A nanobody against bacterial arsenate reductase

A tryptophan near the N terminus of bacterial arsenate reductase marked the site studied here, a mostly helical surface that also took in the charged end of the target chain.

Target sequence: MSWKSEADTIKELSPKHILFLCVANSARSQMAEGIARKLAPKGTIISSAGSRPSKVNPHSVDVLQEIGIDISSHISKSVDSVDPQGVDIVITLCAEEVCPVFWGSAKLFHWGLPDPTSELDSFRAVRDELLKRLIYLFRK

Starting nanobody (VHH) sequence: QVQLQESGGGLVQAGGSLRLSCAVSGITGGQYVIYWYRQAPGKQRELVAIITDDDFIIYADSAKGRFTISRDNTKNTVYLQMDNLKPEDTAVYYCNADTDDGDYWGQGTQVTVSS

Predicted complex (target, then binder):
């Protein structure tokens, strides 16, 4: 039930493509994509998308830059634009929202995180939680 | 039970150096990641540096180039070497261990940098 046991399951699957989903693909999933790309083994494809895409929140860019991760070139995009046949793992980040449905055979995991507020510190809190989870997921 | 003890804090003049230690005890197996955080009065706690058990390292921009995190596995101790200290580095410094069994915090060590 814990996110650590789910991460252990994901490790056992040795995924080649992990997709992070939230609603807007502006904060939680964008930060997850940036962190995961820094940590994932070479050759692992990391992507993100949303059910109602908007734009990457500038706070997402700012808080990742504070730890040396540059997502300034990231684009918010629709889950419908993602080719499902290559995706091994989907991690949804919606806490209380209706999570996007993803077509395909990917194994689904739910890491519900609060959507950050307009405050920069709220984005830092989400970033730090994602750091802990993704470091755990990708450590050897 | 896992326990963390920070040490090495103190008063130092600007431009000086300190070496903080985070001694980890009670680990019976598994892997763990050490985070250094700091908290200045009236501010929220902020990340300083991370070291994993396979020595992958992340620094906050505020620490990059001045602070060095390292691990001595024979002593189960993680160090934070802090060089060229500035008054804005004044804070209580905490280590945090994220382990297979849980998330553990030390009590903190005070660093005060005088101008």
């Amino acid at each position: 039930m814990s996110w650590k046991s789910e991460a252990d399951t994901i490790k056992e699957l040795s995924p080649k493509h992990i997709l992070f989903l939230c609603v807007a693909n502006s904060a939680r999933s964008q930060m997850a994509e940036g962190i995961a790309r820094k940590l994932a083994p070479k050759g692992t494809i990391i992507s993100s998308a949303g059910s109602r895409p908007s734009k990457v929140n500038p706070h997402s860019v700012d808080v990742l830059q504070e730890i040396g991760i540059d997502i300034s070139s990231h684009i918010s995009k629709s889950v419908d634009s993602v080719d499902p046949q290559g995706v091994d793992i989907v991690i949804t980040l919606c806490a209380e929202e209706v999570c996007p449905v993803f077509w395909g055979s990917a194994k689904l995991f739910h890491w519900g995180l609060p959507d950050p507020t307009s405050e920069l510190d709220s984005f830092r809190a989400v970033r730090d939680e994602l750091l802990k989870r993704l470091i755990y997921l990708f450590r050897k | 039970q896992v326990q963390l003890q920070e040490s090495g804090g103190g008063l130092v003049q600007a431009g000086g150096s300190l070496r903080l230690s985070c001694a980890v005890s009670g680990i019976t197996g598994g892997q763990y990641v050490i985070y250094w955080y700091r908290q200045a009065p009236g501010k929220q706690r902020e990340l300083v540096a991370i070291i994993t058990d396979d020595d992958f390292i992340i620094y906050a921009d505020s620490a990059k180039g001045r602070f060095t995190i390292s691990r001595d596995n024979t002593k189960n101790t993680v160090y934070l070497q802090m060089d060229n200290l500035k008054p804005e580095d004044t804070a209580v410094y905490y280590c945090n261990a994220d382990t297979d069994d849980g998330d553990y915090w030390g009590q903190g060590t005070q660093v005060t940098v005088s101008s």

All structures and binding changes were computed from each variant's modelled interface, not measured. Residues were numbered sequentially along each chain, without an antibody numbering scheme. Every mutation was in the binder, and each design was compared with its parent, the best design up to that point.

In the starting model, binder I50 and F56 in CDR2 rested against target I135 and L39, respectively. In CDR3, D100 formed a salt bridge with target R139, and the T99 backbone hydrogen-bonded to target K4. CDR1 residue Q31 bonded to the backbone of target K140, while framework residues Q44 and D61 met target D121 and E66.

1. Y59W, in CDR2, left predicted binding about the same. The tyrosine had only grazed target I67, and the larger tryptophan merely brushed target E66, I67 and G68, although neighboring binder I58 settled against I67. The position seemed too peripheral for a bigger ring to matter, and the parent was kept.

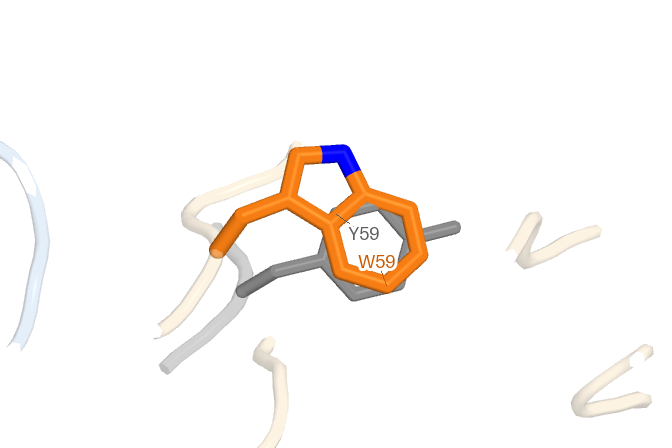
Y59W, with the old side chain in gray and the new one in orange; target residues, blue in the close-ups, were too distant to be drawn here. In every panel, a dashed line is a polar contact in that particular model; the discussion ignores those that don't recur across predictions.

2. Y32D+D54Y+D103W was predicted to destabilize the complex. Position 32 in CDR1 lost its faint contact with target R139. Y54 in CDR2 lay against target F138 and R139, where the aspartate had only skimmed K140, and W103 in CDR3 newly reached target K132. Binder T99, however, lost its backbone hydrogen bond to target K4. The added aromatic contacts apparently did not offset the losses, though no single mutation could be blamed.

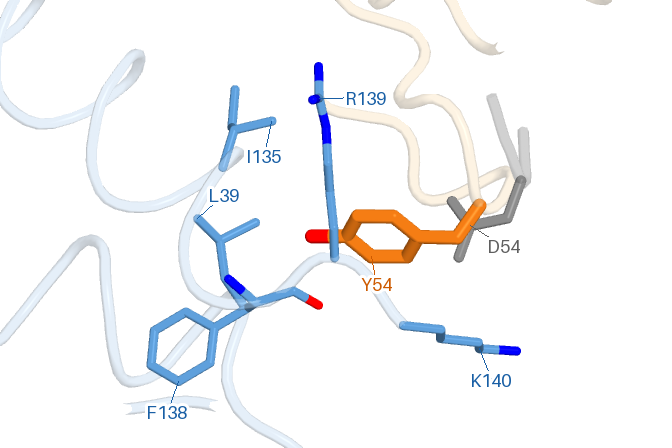
D54Y, shown with target L39, I135, F138, R139 and K140.

3. With T28E, in CDR1, predicted binding was stronger. Neither threonine nor glutamate made a lasting contact with the target, and binder Q44 lost its hydrogen bond to target D121, so the contacts did not explain the gain. This design became the parent.

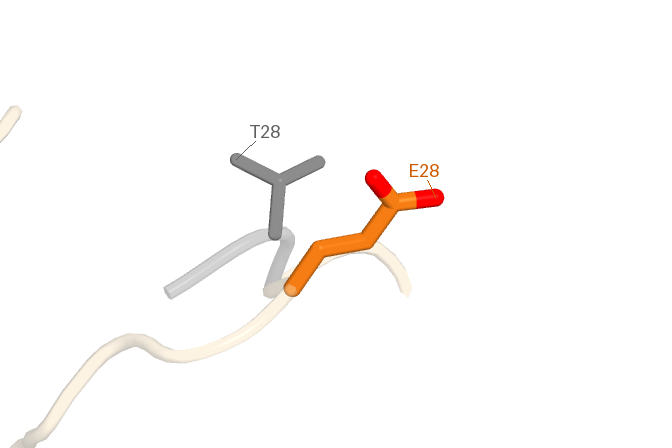
T28E, with no target residue near enough to be drawn.

4. Y35H, in CDR1, was predicted to diminish binding sharply. The tyrosine had rested on K132 and I135 of the target's last helix, whereas histidine held no stable contact. Binder V33 also came away from target R139. A tyrosine ring can cover both an isoleucine and the hydrocarbon stem of a lysine, and the smaller, more polar histidine probably could not span that surface. Y35 stayed.

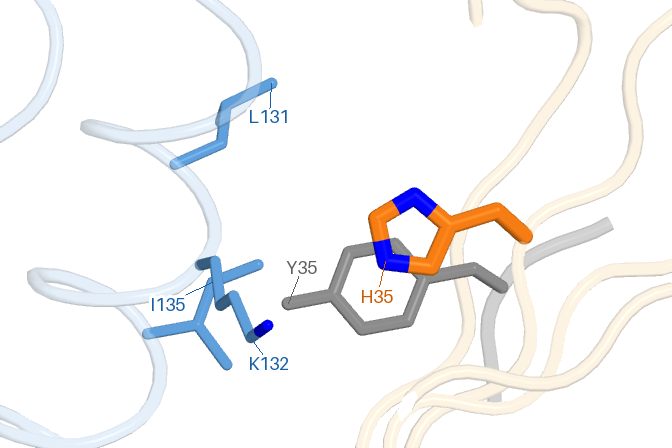
Y35H beside target L131, K132 and I135.

5. Q31D made little difference to predicted binding. The backbone of this CDR1 glutamine had hydrogen-bonded to target R139 in the parent, while the aspartate had no persistent partner. That bond appeared dispensable, and the parent was unchanged.

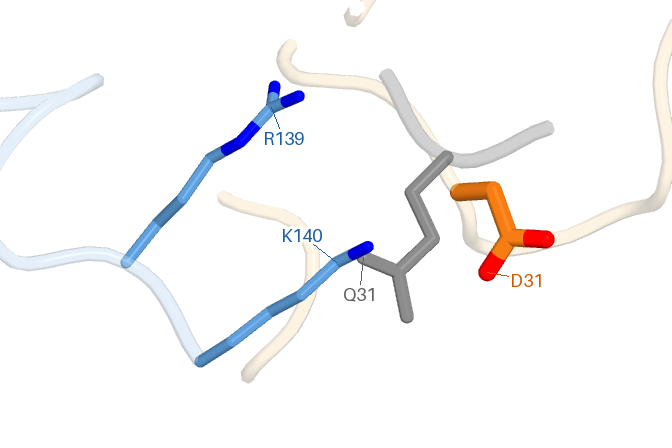
Q31D, shown with target R139 and K140.

6. V33T+D100S+D101R was predicted to stabilize the complex greatly. In CDR1, T33 kept the valine's contact with target I135 but not the one with R139. In CDR3, S100 gave up the aspartate's salt bridge to target R139 and sat against target Y136, while position 101 stayed off the target. Meanwhile CDR2 gained contacts, binder T52 with target I135 and R139, and binder D54 with R139. Releasing the arginine may have let it settle against CDR2, but the mutations were not tested separately. All three passed into the new parent.

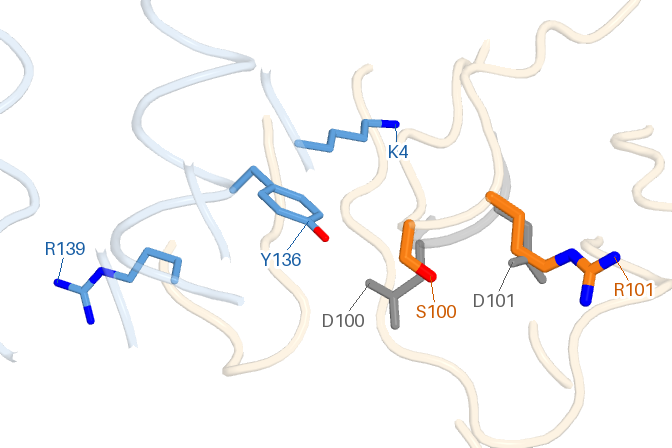
D100S and D101R, shown with target K4, Y136 and R139.

7. Q31D+T33V+D98F gave weaker predicted binding. The D31 backbone hydrogen-bonded to target K140, which the glutamine had only brushed, and V33 touched K140 as well as I135. In CDR3, F98 exchanged a salt bridge with target K4 for packing against target W3, K4, K132 and Y136. Binder D53 gained a salt bridge to target K140, but binder T52 left I135 and binder D54 no longer lay against R139. Losing the K4 charge pair or the CDR2 packing may have outweighed the additions, and the design was dropped.

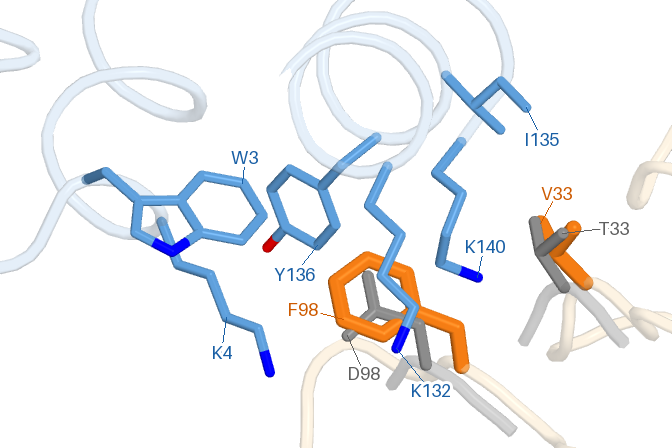
D98F and T33V among target W3, K4, K132, I135, Y136 and K140.

8. After F56L+T99L+G102L, predicted binding was essentially unchanged. F56 had covered target K38, L39 and R139, whereas leucine only just reached L39. L99 lost the backbone hydrogen bond to target K4, and L102 skimmed K4 as the glycine had. CDR2 contacts shifted toward the target's terminus: binder T52 and D54 let go of R139, breaking the D54 salt bridge, while binder D53 picked up R139 and the K140 backbone, and D54 met K140. These gains and losses may have cancelled. The parent stood.

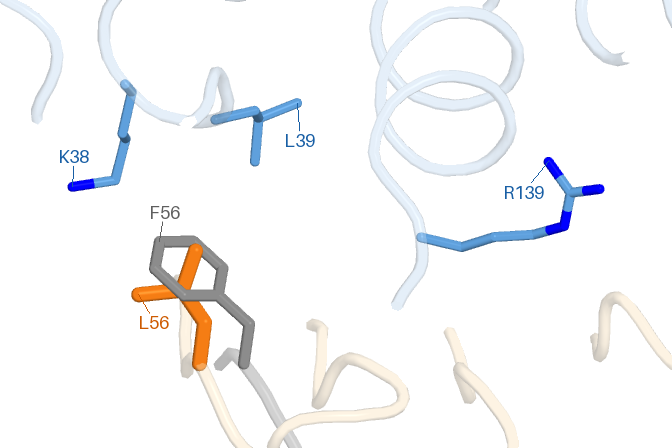
F56L beside target K38, L39 and R139.

9. I50F, in CDR2, was predicted to destabilize the complex severely. Phenylalanine touched the same target residues as isoleucine, L131 and I135, and binder I58 gained contact with target I67. However, binder T52 lost its packing against target I135, as did D54 against R139. The ring was probably too bulky for this hydrophobic spot and held the adjoining loop away from the target. I50 was retained.

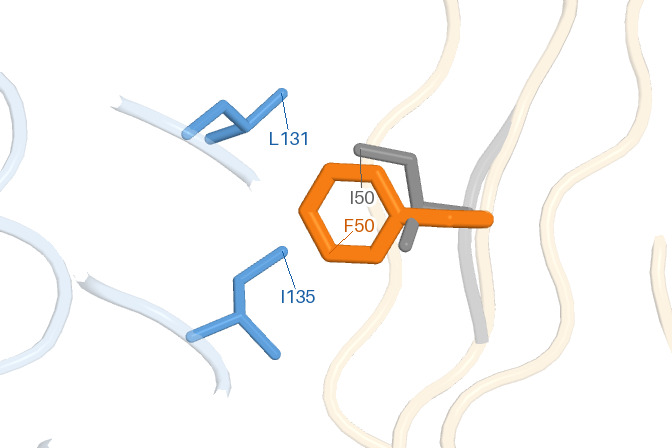
I50F, shown with target L131 and I135.

10. Y35V made predicted binding much weaker. Valine did not maintain the tyrosine's contacts with target K132 and I135. Binder N96 also lost its hydrogen bond to K132, and binder S100 parted from target Y136. Taken with the histidine result, this suggested that the position needed the reach of a large ring and that hydrophobicity alone was insufficient.

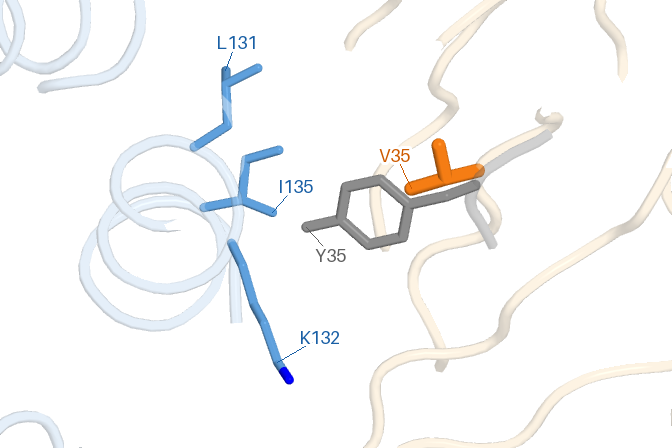
Y35V beside target L131, K132 and I135.

11. D53E, in CDR2, was predicted to boost binding. The aspartate had made only glancing contact with target R139 and K140, while the glutamate lay along K140 and formed a salt bridge with it. The extra methylene plausibly brought the same negative charge within reach of the lysine. This design became the parent.

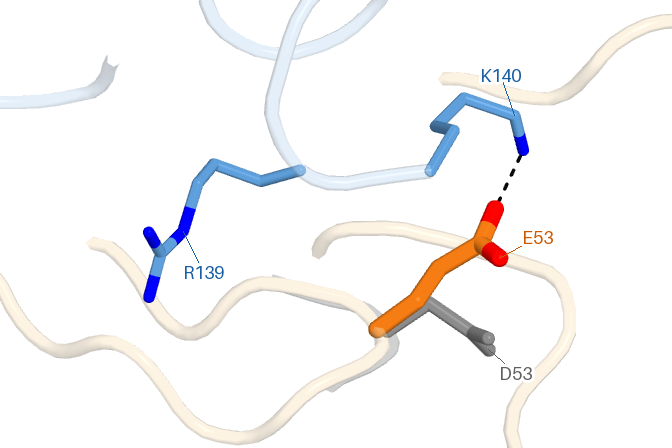
D53E, shown with target R139 and K140.

12. For Y35F+D98W+S100F, predicted binding was far weaker. F35, lacking the hydroxyl, kept target I135 but lost K132. W98 replaced the salt bridge to target K4 with packing against target W3, K132 and Y136. F100 remained on Y136 and added a backbone hydrogen bond to K4. Elsewhere, binder D61 gained a hydrogen bond to target Q65, while binder N96 and T99 lost theirs to K132 and K4. Aromatic bulk seemed a poor substitute for polar contacts with these lysines, although each mutation's share was unresolved.

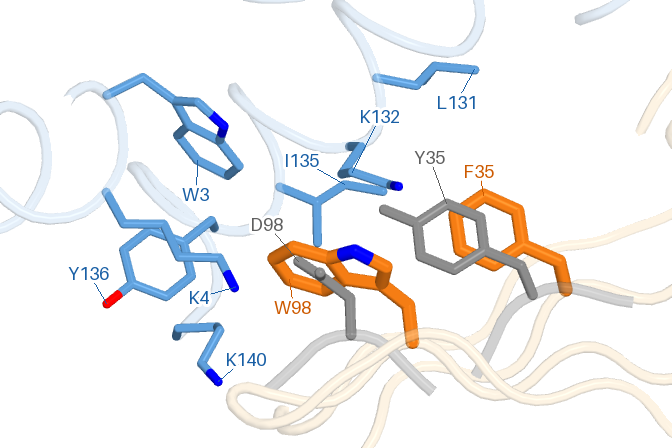
D98W and Y35F among target W3, K4, L131, K132, I135, Y136 and K140.

13. S100N, in CDR3, had no appreciable effect on predicted binding. Asparagine leaned on target Y136 as serine had, suggesting room for a slightly larger polar side chain. The parent kept its serine.

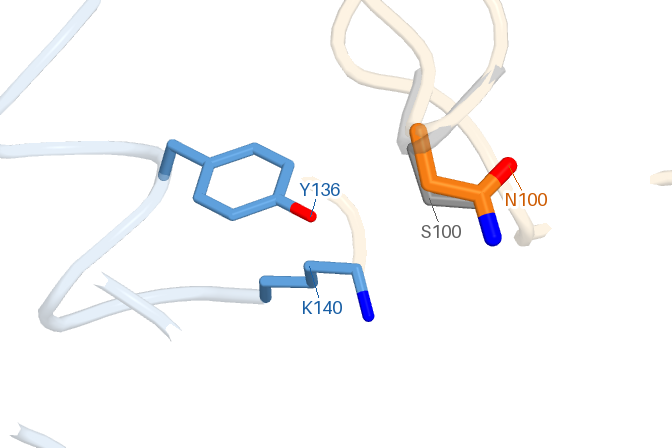
S100N, shown with target Y136 and K140.

14. S100L was predicted to diminish binding. Leucine also sat against target Y136, so the contacts alone did not account for the drop. Since asparagine was tolerated, the position may have preferred a compact polar group to a bulkier hydrophobic one. The mutation was not kept.

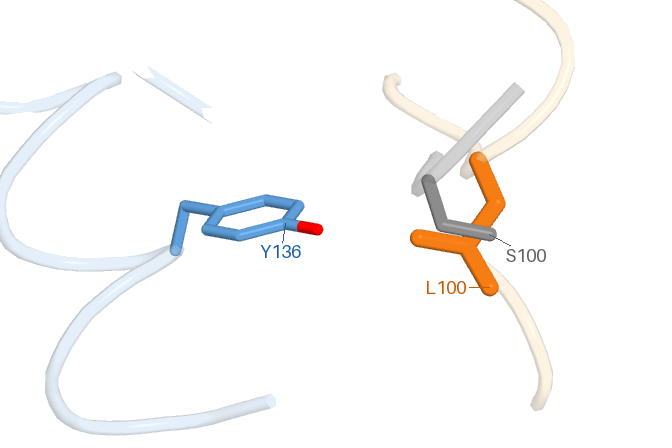
S100L beside target Y136.

15. Q31R+T33L+D103S was predicted to destabilize the complex strongly. Position 31 had no stable target contact before or after, and L33 touched target I135 as threonine had. S103 lost the aspartate's salt bridge to target K132, and binder N96 lost its hydrogen bond to the same lysine. Stripping K132 of these polar partners was a plausible cause, but crowding by L33 or the added charge of R31 could not be excluded.

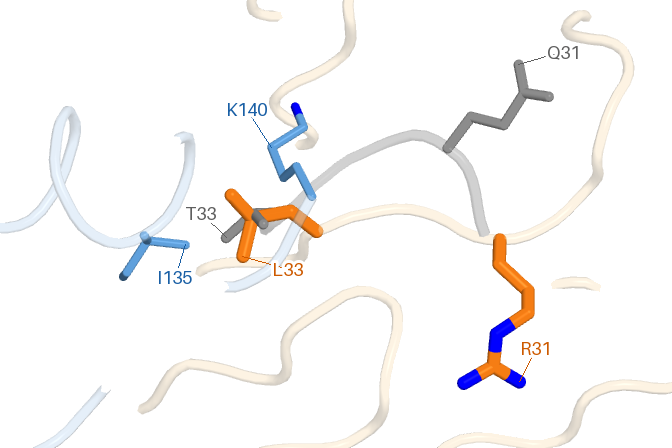
T33L and Q31R, shown with target I135 and K140.

16. E53Q left predicted binding roughly level with the parent's. Glutamine lost the salt bridge but still lay against target K140, now with a hydrogen bond between their backbones, and binder D54 also met K140. The earlier gain from glutamate may therefore have owed more to length than to charge, or the new contacts may have compensated. E53 was kept.

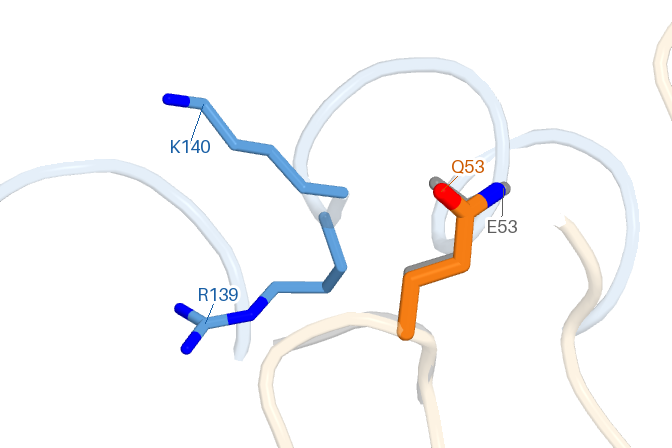
E53Q beside target R139 and K140.

The best design overall was design 11, which carried T28E+V33T+D53E+D100S+D101R. Its predicted binding was far stronger than that of the starting nanobody, and its interface was modelled with confidence.

Final sequence: QVQLQESGGGLVQAGGSLRLSCAVSGIEGGQYTIYWYRQAPGKQRELVAIITEDDFIIYADSAKGRFTISRDNTKNTVYLQMDNLKPEDTAVYYCNADTSRGDYWGQGTQVTVSS

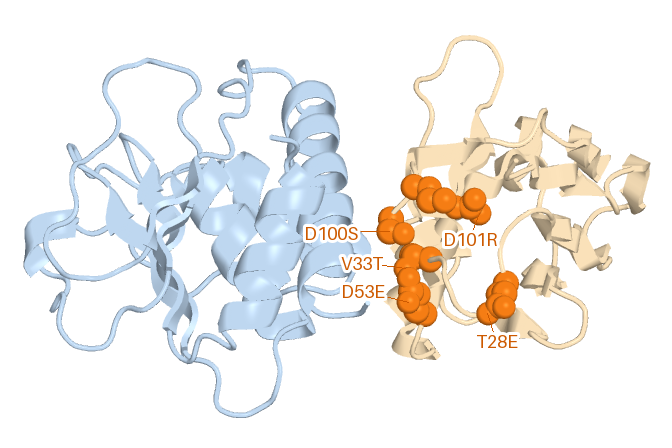
The whole final complex, with the target in pale blue, the binder in pale orange and the side chains that differ from the start as orange spheres.

The predictions favored a closely fitted cover over target L131, I135 and the stem of K132, supplied by binder T33, Y35, I50 and T52. Tyrosine suited position 35 and isoleucine position 50. Shrinking the former or enlarging the latter caused the largest predicted losses among single mutations.

Around that core, the favored designs met the target's basic residues with acidic or polar groups: binder D98 at K4, N96 and D103 at K132, D54 at R139, and a side chain as long as glutamate or glutamine at position 53 for K140. Serine or asparagine suited binder position 100 against target Y136. Framework Q44 and D61 also touched the target but were never varied. Positions 31 and 59 tolerated single changes, and positions 56, 99 and 102 a combined one.

The predictions argued against histidine or valine at 35, phenylalanine at 50 and leucine at 100. Less certainly, because the evidence came from combined mutations, they also disfavored trading D98 for an aromatic residue or removing the charge at 103, even when the replacement touched more of the target.